The target is a thioesterase from Thermoprotei.

Target sequence: MNNYLRTEPLFNFVGLEFLEISDGFVRARFPYKREILRRGGMVHGGVIMTVIDTVLGTAVMTINDGVDQYTAELKVHFLEPLINGPFTVDGKVIRAGRYLAVAEAQVYDANNRLCALGVGTWFMVKNRNKQVSGGNDHGSS

Starting binder sequence: SLTAAEKLKAALKKIDDKDSSEKILSALEKYIKGAKSLKEYPKLYRDAKKKLKKNGASEEAIKKMREIIVKGINESMKKNQ

A model of the two together, with the target as the first chain:
Amino acid sequence: MNNYLRTEPLFNFVGLEFLEISDGFVRARFPYKREILRRGGMVHGGVIMTVIDTVLGTAVMTINDGVDQYTAELKVHFLEPLINGPFTVDGKVIRAGRYLAVAEAQVYDANNRLCALGVGTWFMVKNRNKQVSGGNDHGSS
Amino acid sequence: SLTAAEKLKAALKKIDDKDSSEKILSALEKYIKGAKSLKEYPKLYRDAKKKLKKNGASEEAIKKMREIIVKGINESMKKNQ
Repeated sequence: MNNYLRTEPLFNFVGLEFLEISDGFVRARFPYKREILRRGGMVHGGVIMTVIDTVLGTAVMTINDGVDQYTAELKVHFLEPLINGPFTVDGKVIRAGRYLAVAEAQVYDANNRLCALGVGTWFMVKNRNKQVSGGNDHGSS
Repeated sequence: SLTAAEKLKAALKKIDDKDSSEKILSALEKYIKGAKSLKEYPKLYRDAKKKLKKNGASEEAIKKMREIIVKGINESMKKNQ
């Protein structure tokens, strides 16, 4: 299954726009729009979590010298409803070792009110498949 | 066929001159348009930045590299409408 197609249309549907990418840091923005709201007129928590995961994952990738990574844990605190768009998401790697990175995110509304806080852990894959040329191991295609 | 990140990496191997920031940035601009996955953009970022620093690039050149990456991501997401 091709997860690329599912991810790209989702972020375009949300209206996600990247503003800055640097070492261990990403800033992005998305609008208030009808299609991403829950009942009550605020942005759906699942959308907020998805945006945070993408922003932090991108921030981790800027410092990951490995071949892949995946989210091991993500916790999000919803502090205020996201109503006054556009919303700014700041993501920063706060600590990185060889195999694990910890990153945090803040989501602000148009009035610079802190509306959500995220913290997560990413596992950084340094070798996807190990091959031993002197052994009887099979290569992957 | 090679990904945009793989193509950039191959092109960067051929650039070994000091003060080669313009060549590195031009290669980034050329190959970033072919990126097909969000995962490629941080890889393009790391490889371009590493090469720029190895070749003595200024902070201004690194800032331009970041701007190219941001523009590329945003344009790619718009194309998928």

All structures and outcomes here are computed rather than measured, so every effect on binding is a prediction.

## Variant 1: positions 73 and 78

With I73->G and K78->T in helix 4, the binder ranks far lower than the starting design, which remains the running best. Binder I73 rests against target F18, a ring that glycine hardly reaches. Position 78 only grazes target N12 with either residue. Glycine is the likelier cause, since it removes a hydrophobic side chain and tends to weaken helices.

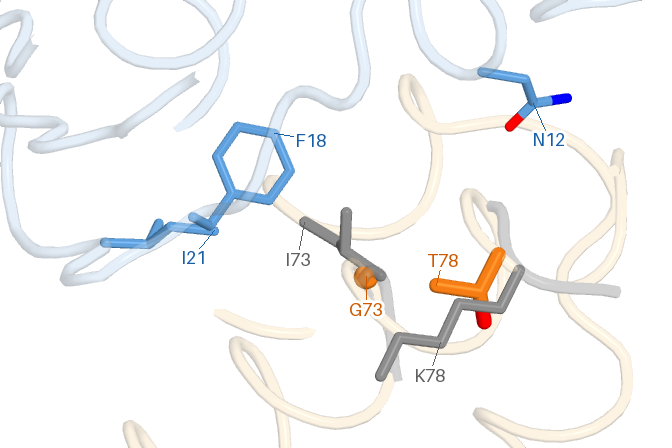
I73->G and K78->T near target N12, F18 and I21, with old side chains in gray, new ones in orange and target residues in blue. Dashes in these pictures mark polar contacts in a single prediction; a bond that most other predictions lack is treated as absent in the text.

## Variant 2: positions 38 and 43

The mutations are L38->P and K43->R, and computed binding goes down. Binder L38, in a loop, lies against target E8 and F11 and hydrogen-bonds to E8 through its backbone. Proline, which has no backbone NH, keeps only a faint touch on E8. In helix 3, binder positions 39 and 43 both lose target M61, so either mutation could be responsible.

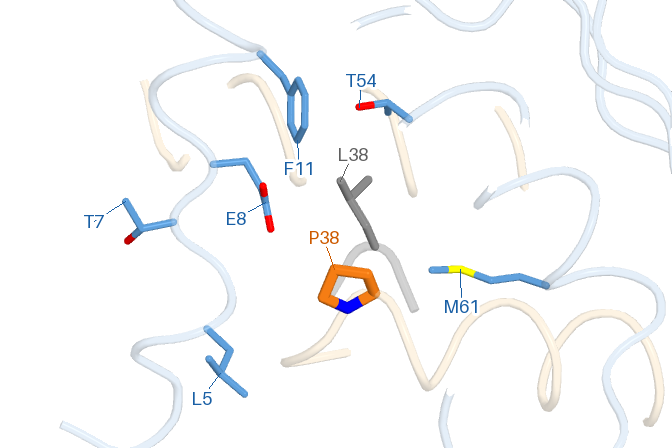
L38->P with target E8, F11 and M61.

## Variant 3: positions 36 and 46

Combining K36->V with R46->H gives a variant that ranks lower. From helix 3, binder R46 hydrogen-bonds to the backbone of target M61 and N64 and lies along T62, I63 and N64. The shorter histidine manages just a hydrogen bond to the T62 backbone. Lost reach probably matters more than the loop mutation, as binder K36 only brushes target Y4.

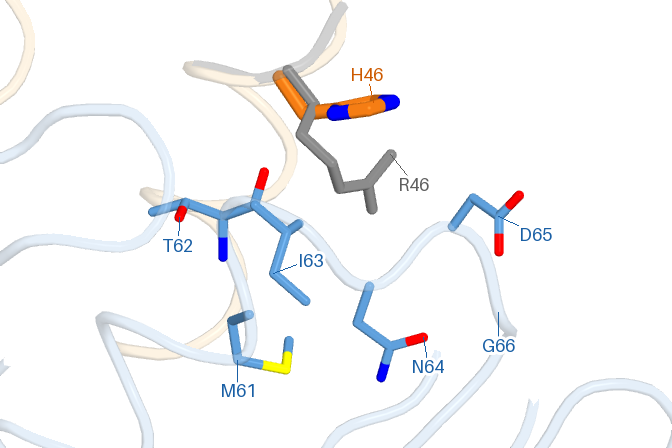
R46->H beside the target stretch from M61 to G66.

## Variant 4: positions 66, 73 and 80

After R66->F, I73->V and N80->D, the modelled interface deteriorates sharply. The local contacts do not explain this well. Binder F66 extends arginine's contact with target S22 to I21 and D23, binder V73 still meets target F18, and position 80 stays marginal. The losses appear elsewhere, with binder L38, K39 and P42 leaving target F11, M61 and T58, respectively.

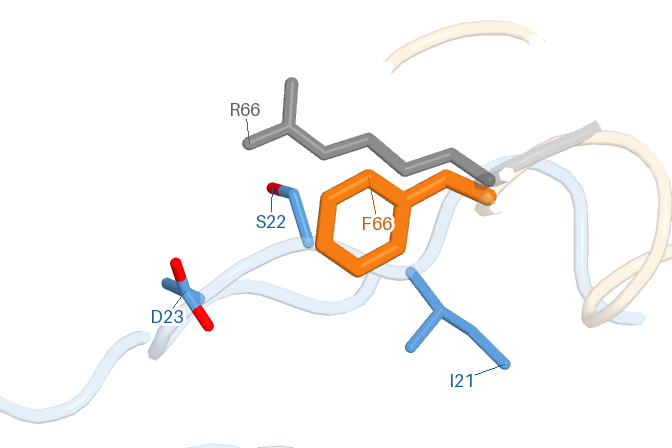
R66->F next to target I21, S22 and D23.

## Variant 5: positions 36 and 74

K36->M together with N74->T ranks far lower, and the binder can no longer be placed reliably on the target. In the running best, binder N74 in helix 4 touches target E17 and F18 and hydrogen-bonds to the F18 backbone. Threonine is shorter and lacks the amide, so it may be unable to make that bond, though there are no dependable new contacts to check.

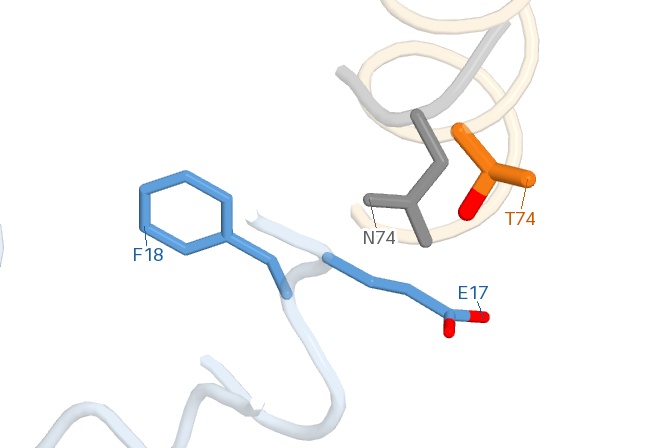
N74->T near target E17 and F18, with the variant laid onto the earlier design's pose.

## Variant 6: positions 37, 73 and 74

This variant carries S37->E, I73->L and N74->L, and computed binding goes down steeply, again without a trustworthy pose. The original binder S37 contacts target Y4, while binder I73 and N74 share target F18. Leucine is close to asparagine in size, but its side chain cannot hydrogen-bond. That adds to the case for the N74 amide, although the other mutations may contribute.

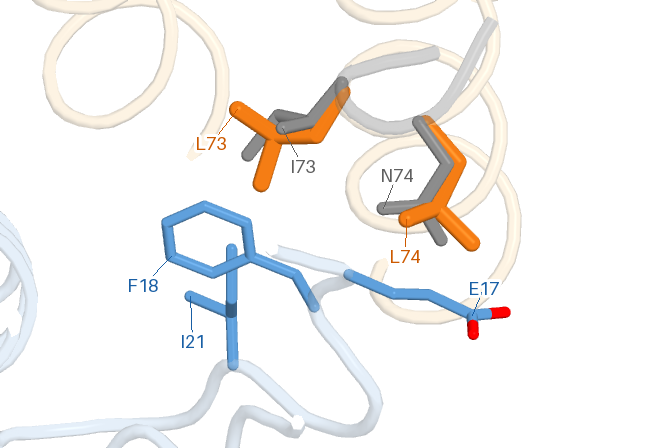
N74->L and I73->L, laid onto the earlier design's pose, with target E17, F18 and I21.

## Variant 7: positions 45 and 49

Making Y45->R and K49->Y in helix 3 ranks the binder far lower and leaves its placement uncertain. Both original residues engage target D23. Binder Y45 hydrogen-bonds to its side chain and backbone while leaning on target S22 and T62, and binder K49 supplies a salt bridge. Exchanging the places of ring and positive charge presumably spoils that geometry.

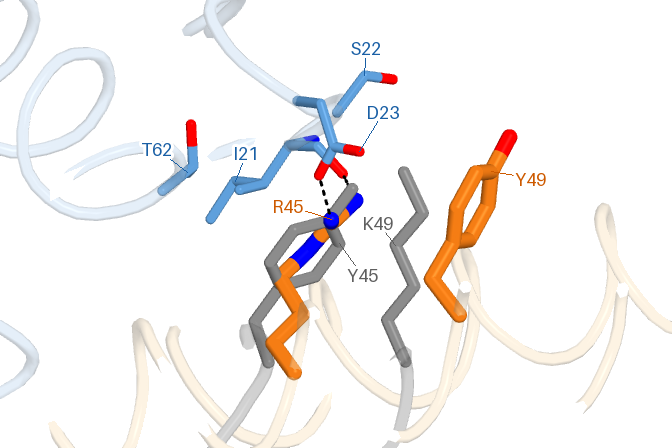
Y45->R and K49->Y with target I21, S22, D23 and T62.

## Variant 8: positions 39, 66 and 77

With K39->N, R66->H and M77->H, computed binding stays about level, and the starting design is kept. Binder N39 gives up lysine's contact with target M61 and salt bridge to D68. Binder H66 adds target I21, and binder H77 trades target F18 for F11, G15 and a hydrogen bond to N12. The pose shifts, costing binder Y45 its bond to the target D23 backbone. Gains and losses seem to cancel.

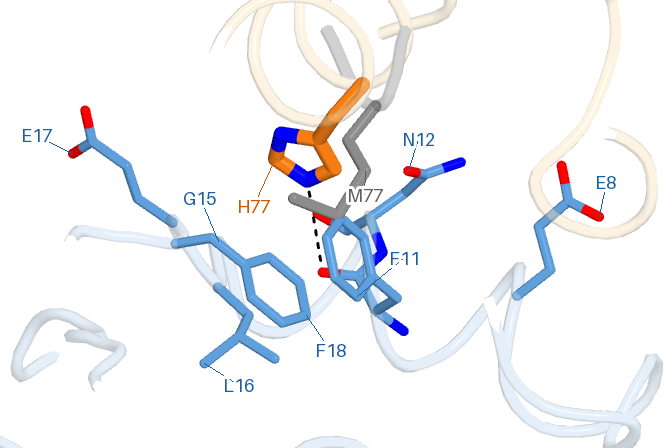
M77->H among target F11, N12, G15 and F18.

## Variant 9: positions 41 and 66

Y41->H paired with R66->Q ranks higher, and both mutations enter the running best. Binder position 41 has no lasting target contact before or after. In helix 4, glutamine meets target I21 where arginine meets S22, and binder I69 and V70 gain target I21 and F18, respectively. A smaller, neutral residue may let this helix settle against the target's strand, but an indirect effect of H41 cannot be excluded.

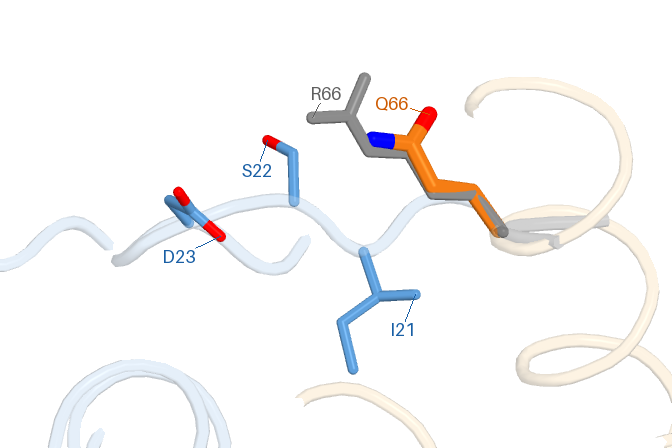
R66->Q beside target I21, S22 and D23.

## Variant 10: positions 39, 49 and 53

Helix 3 receives K39->P, K49->R and K53->R, and the modelled interface deteriorates relative to the new running best. Binder R49 preserves the salt bridge to target D23, which binder R53 only skims. Target M61 is less well held: proline scarcely reaches it, and binder R46 loses its bond to the M61 backbone while gaining one to target G66. That loosening may account for the drop.

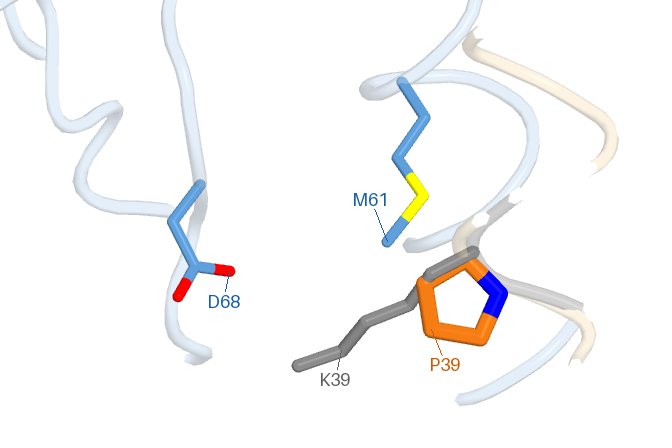
K39->P with target M61 and D68.

## Variant 11: positions 39, 42 and 53

K39->P and K53->R return, now with P42->M, and computed binding goes up. All three join H41 and Q66 in the running best. Whereas binder P42 touches only target M61 in the preceding best, methionine spans target I21, T58, M61 and T62. Binder P39 now rests on M61, binder R53 forms a salt bridge with target D23, and binder L38 gains target F18 and M61.

The contrast with variant 10 suggests that a flexible hydrophobic side chain at 42 usefully fills the space between the target's strand and helix. The comparison is imperfect, because that variant also carries K49->R.

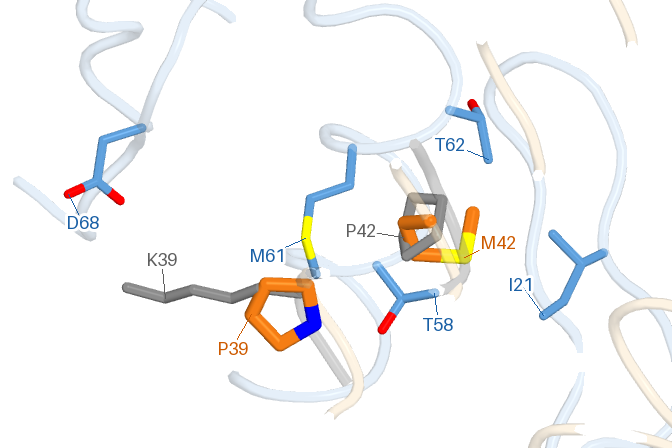
P42->M and K39->P with target I21, T58, M61, T62 and D68.

## Variant 12: positions 38 and 53

L38->I with R53->N ranks about the same, and neither is carried forward. Binder I38 retains the backbone bond to target E8 and the contact with F18, exchanging M61 for F11. Binder N53 loses the salt bridge to target D23. Either that bridge is dispensable or new contacts compensate, such as a backbone hydrogen bond from binder K36 to target R6.

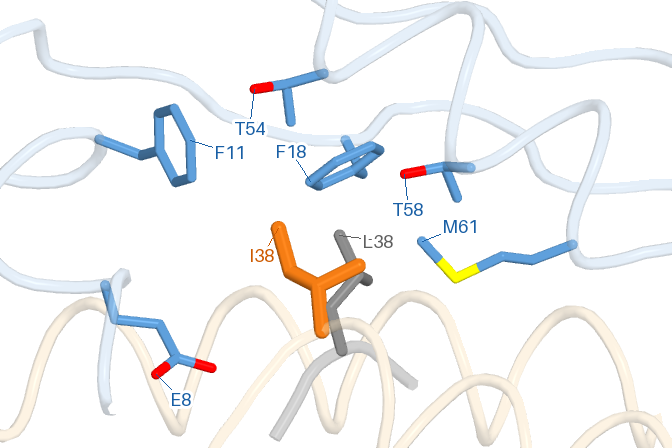
L38->I near target E8, F11, F18 and M61.

## Variant 13: positions 38, 46 and 66

Under L38->F, R46->I and Q66->Y, the modelled interface deteriorates greatly. Binder F38 spreads over target Y4, E8, F11, F18, T58 and M61 but loses the backbone bond to E8. Binder I46 keeps target T62 without arginine's hydrogen bonds, and binder Y66 touches target I21 and S22 just as glutamine does. Binder M42 also loses target I21. Broader packing at 38 apparently cannot cover the combined cost.

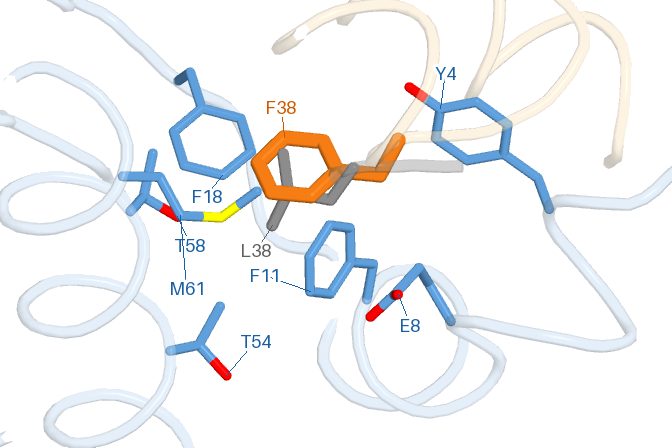
L38->F among target Y4, E8, F11, F18, T58 and M61.

## Variant 14: positions 42 and 49

M42->L and K49->R leave computed binding essentially unchanged, so the running best stands. Binder L42 still covers target T58, M61 and T62, though it misses I21. Binder R49 reproduces lysine's salt bridge to target D23 and hydrogen bond to the T62 backbone. Both mutations conserve the side chain's chemistry, which is probably why they are tolerated.

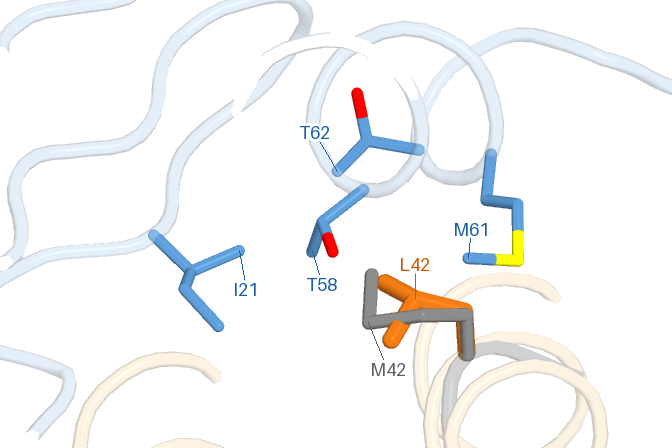
M42->L with target I21, T58, M61 and T62.

## Variant 15: positions 42 and 66

The variant with M42->Y and Q66->M ranks far lower. Binder Y42 gains a hydrogen bond to target T58 but loses I21 and T62. Nearby, binder L38 comes away from target F18 and M61, and binder P39 also leaves M61. Since binder M66 keeps glutamine's contacts, the more evident explanation is that the rigid ring at 42 is too bulky and displaces its neighbors.

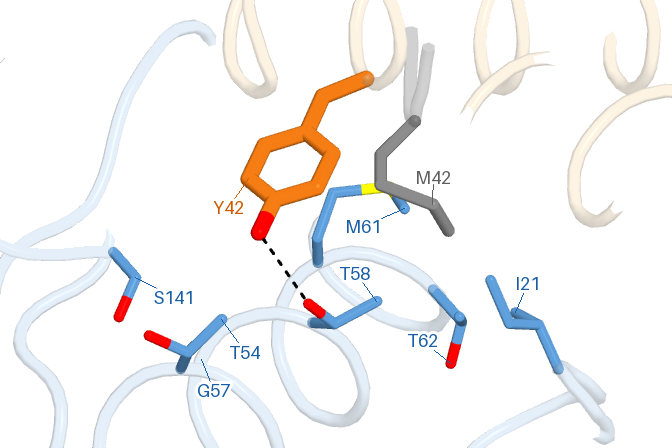
M42->Y near target I21, T58, M61 and T62.

## Variant 16: positions 46 and 74

Introducing R46->Y and N74->V sends computed binding far down. Binder Y46 lies along target I63, N64 and D65 without arginine's bonds to the M61 and N64 backbone. Binder V74 hardly reaches target E17 and F18 and loses the hydrogen bond to F18, while binder M77 also slips off that residue. Both helices thus lose links to the target backbone, a plausible cause whose shares cannot be separated.

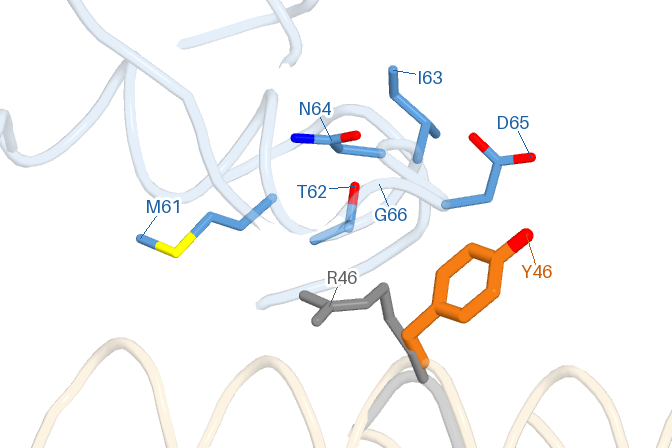
R46->Y alongside target M61 through G66.

## Variant 17: positions 38 and 46

L38->F with R46->M ranks on a par with the running best and is not adopted. Binder F38 adds packing against target E8, F11 and T58, this time keeping its backbone bond to E8. Binder M46 touches target T62 but lacks arginine's hydrogen bonds, so the extra packing may offset a polar loss. Phenylalanine at 38 is therefore unlikely to explain the fall in variant 13 by itself.

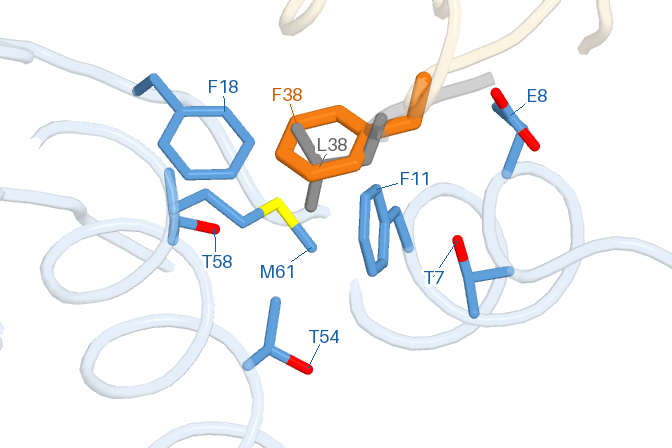
L38->F with target E8, F11, F18, T58 and M61.

## The final design

The overall best is variant 11, which carries K39->P, Y41->H, P42->M, K53->R and R66->Q. It ranks far higher than the starting design, and its interface is predicted with confidence.

Final binder sequence: SLTAAEKLKAALKKIDDKDSSEKILSALEKYIKGAKSLPEHMKLYRDAKKKLRKNGASEEAIKKMQEIIVKGINESMKKNQ

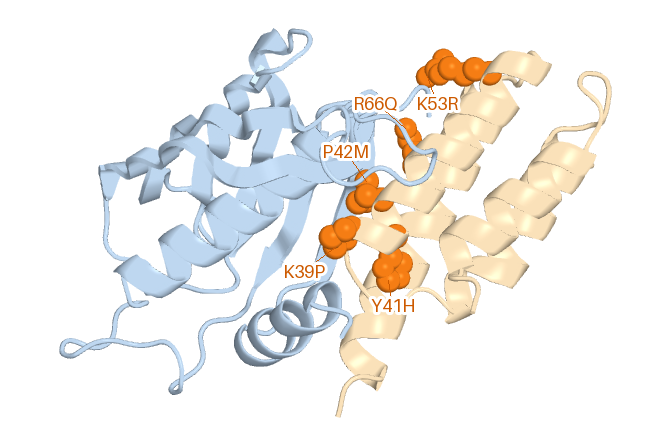
The whole final complex, with the target in pale blue, the binder in pale orange and side chains that differ from the start as orange spheres.

## What the predictions favor

The predictions favor hydrophobic cover over target F18, I21, T58, M61 and T62, bordered by well-placed polar groups. Every variant combines mutations, so preferences at single positions are inferences.

Binder position 42 suits methionine or leucine. Position 38 suits leucine and can accommodate isoleucine or phenylalanine in designs that keep its backbone bond to target E8. On helix 4, binder V70, I73 and M77 gather nonpolar side chains around target F18.

Among the polar contacts, the models favor binder N74 bonding to the target F18 backbone, and binder Y45 with lysine or arginine at 49 engaging target D23. A further salt bridge from binder R53 appears optional. Arginine at binder position 46 reaches the backbone of target M61 and N64, and the only replacement that holds level is methionine alongside F38. Position 66, facing target I21 and S22, fares best as a modest polar residue such as glutamine.

In the binder, the predictions argue against proline at 38, tyrosine at 42, exchanging the ring and charge at 45 and 49, large hydrophobic or aromatic residues at 66, shrinking I73, and giving up the amide at 74.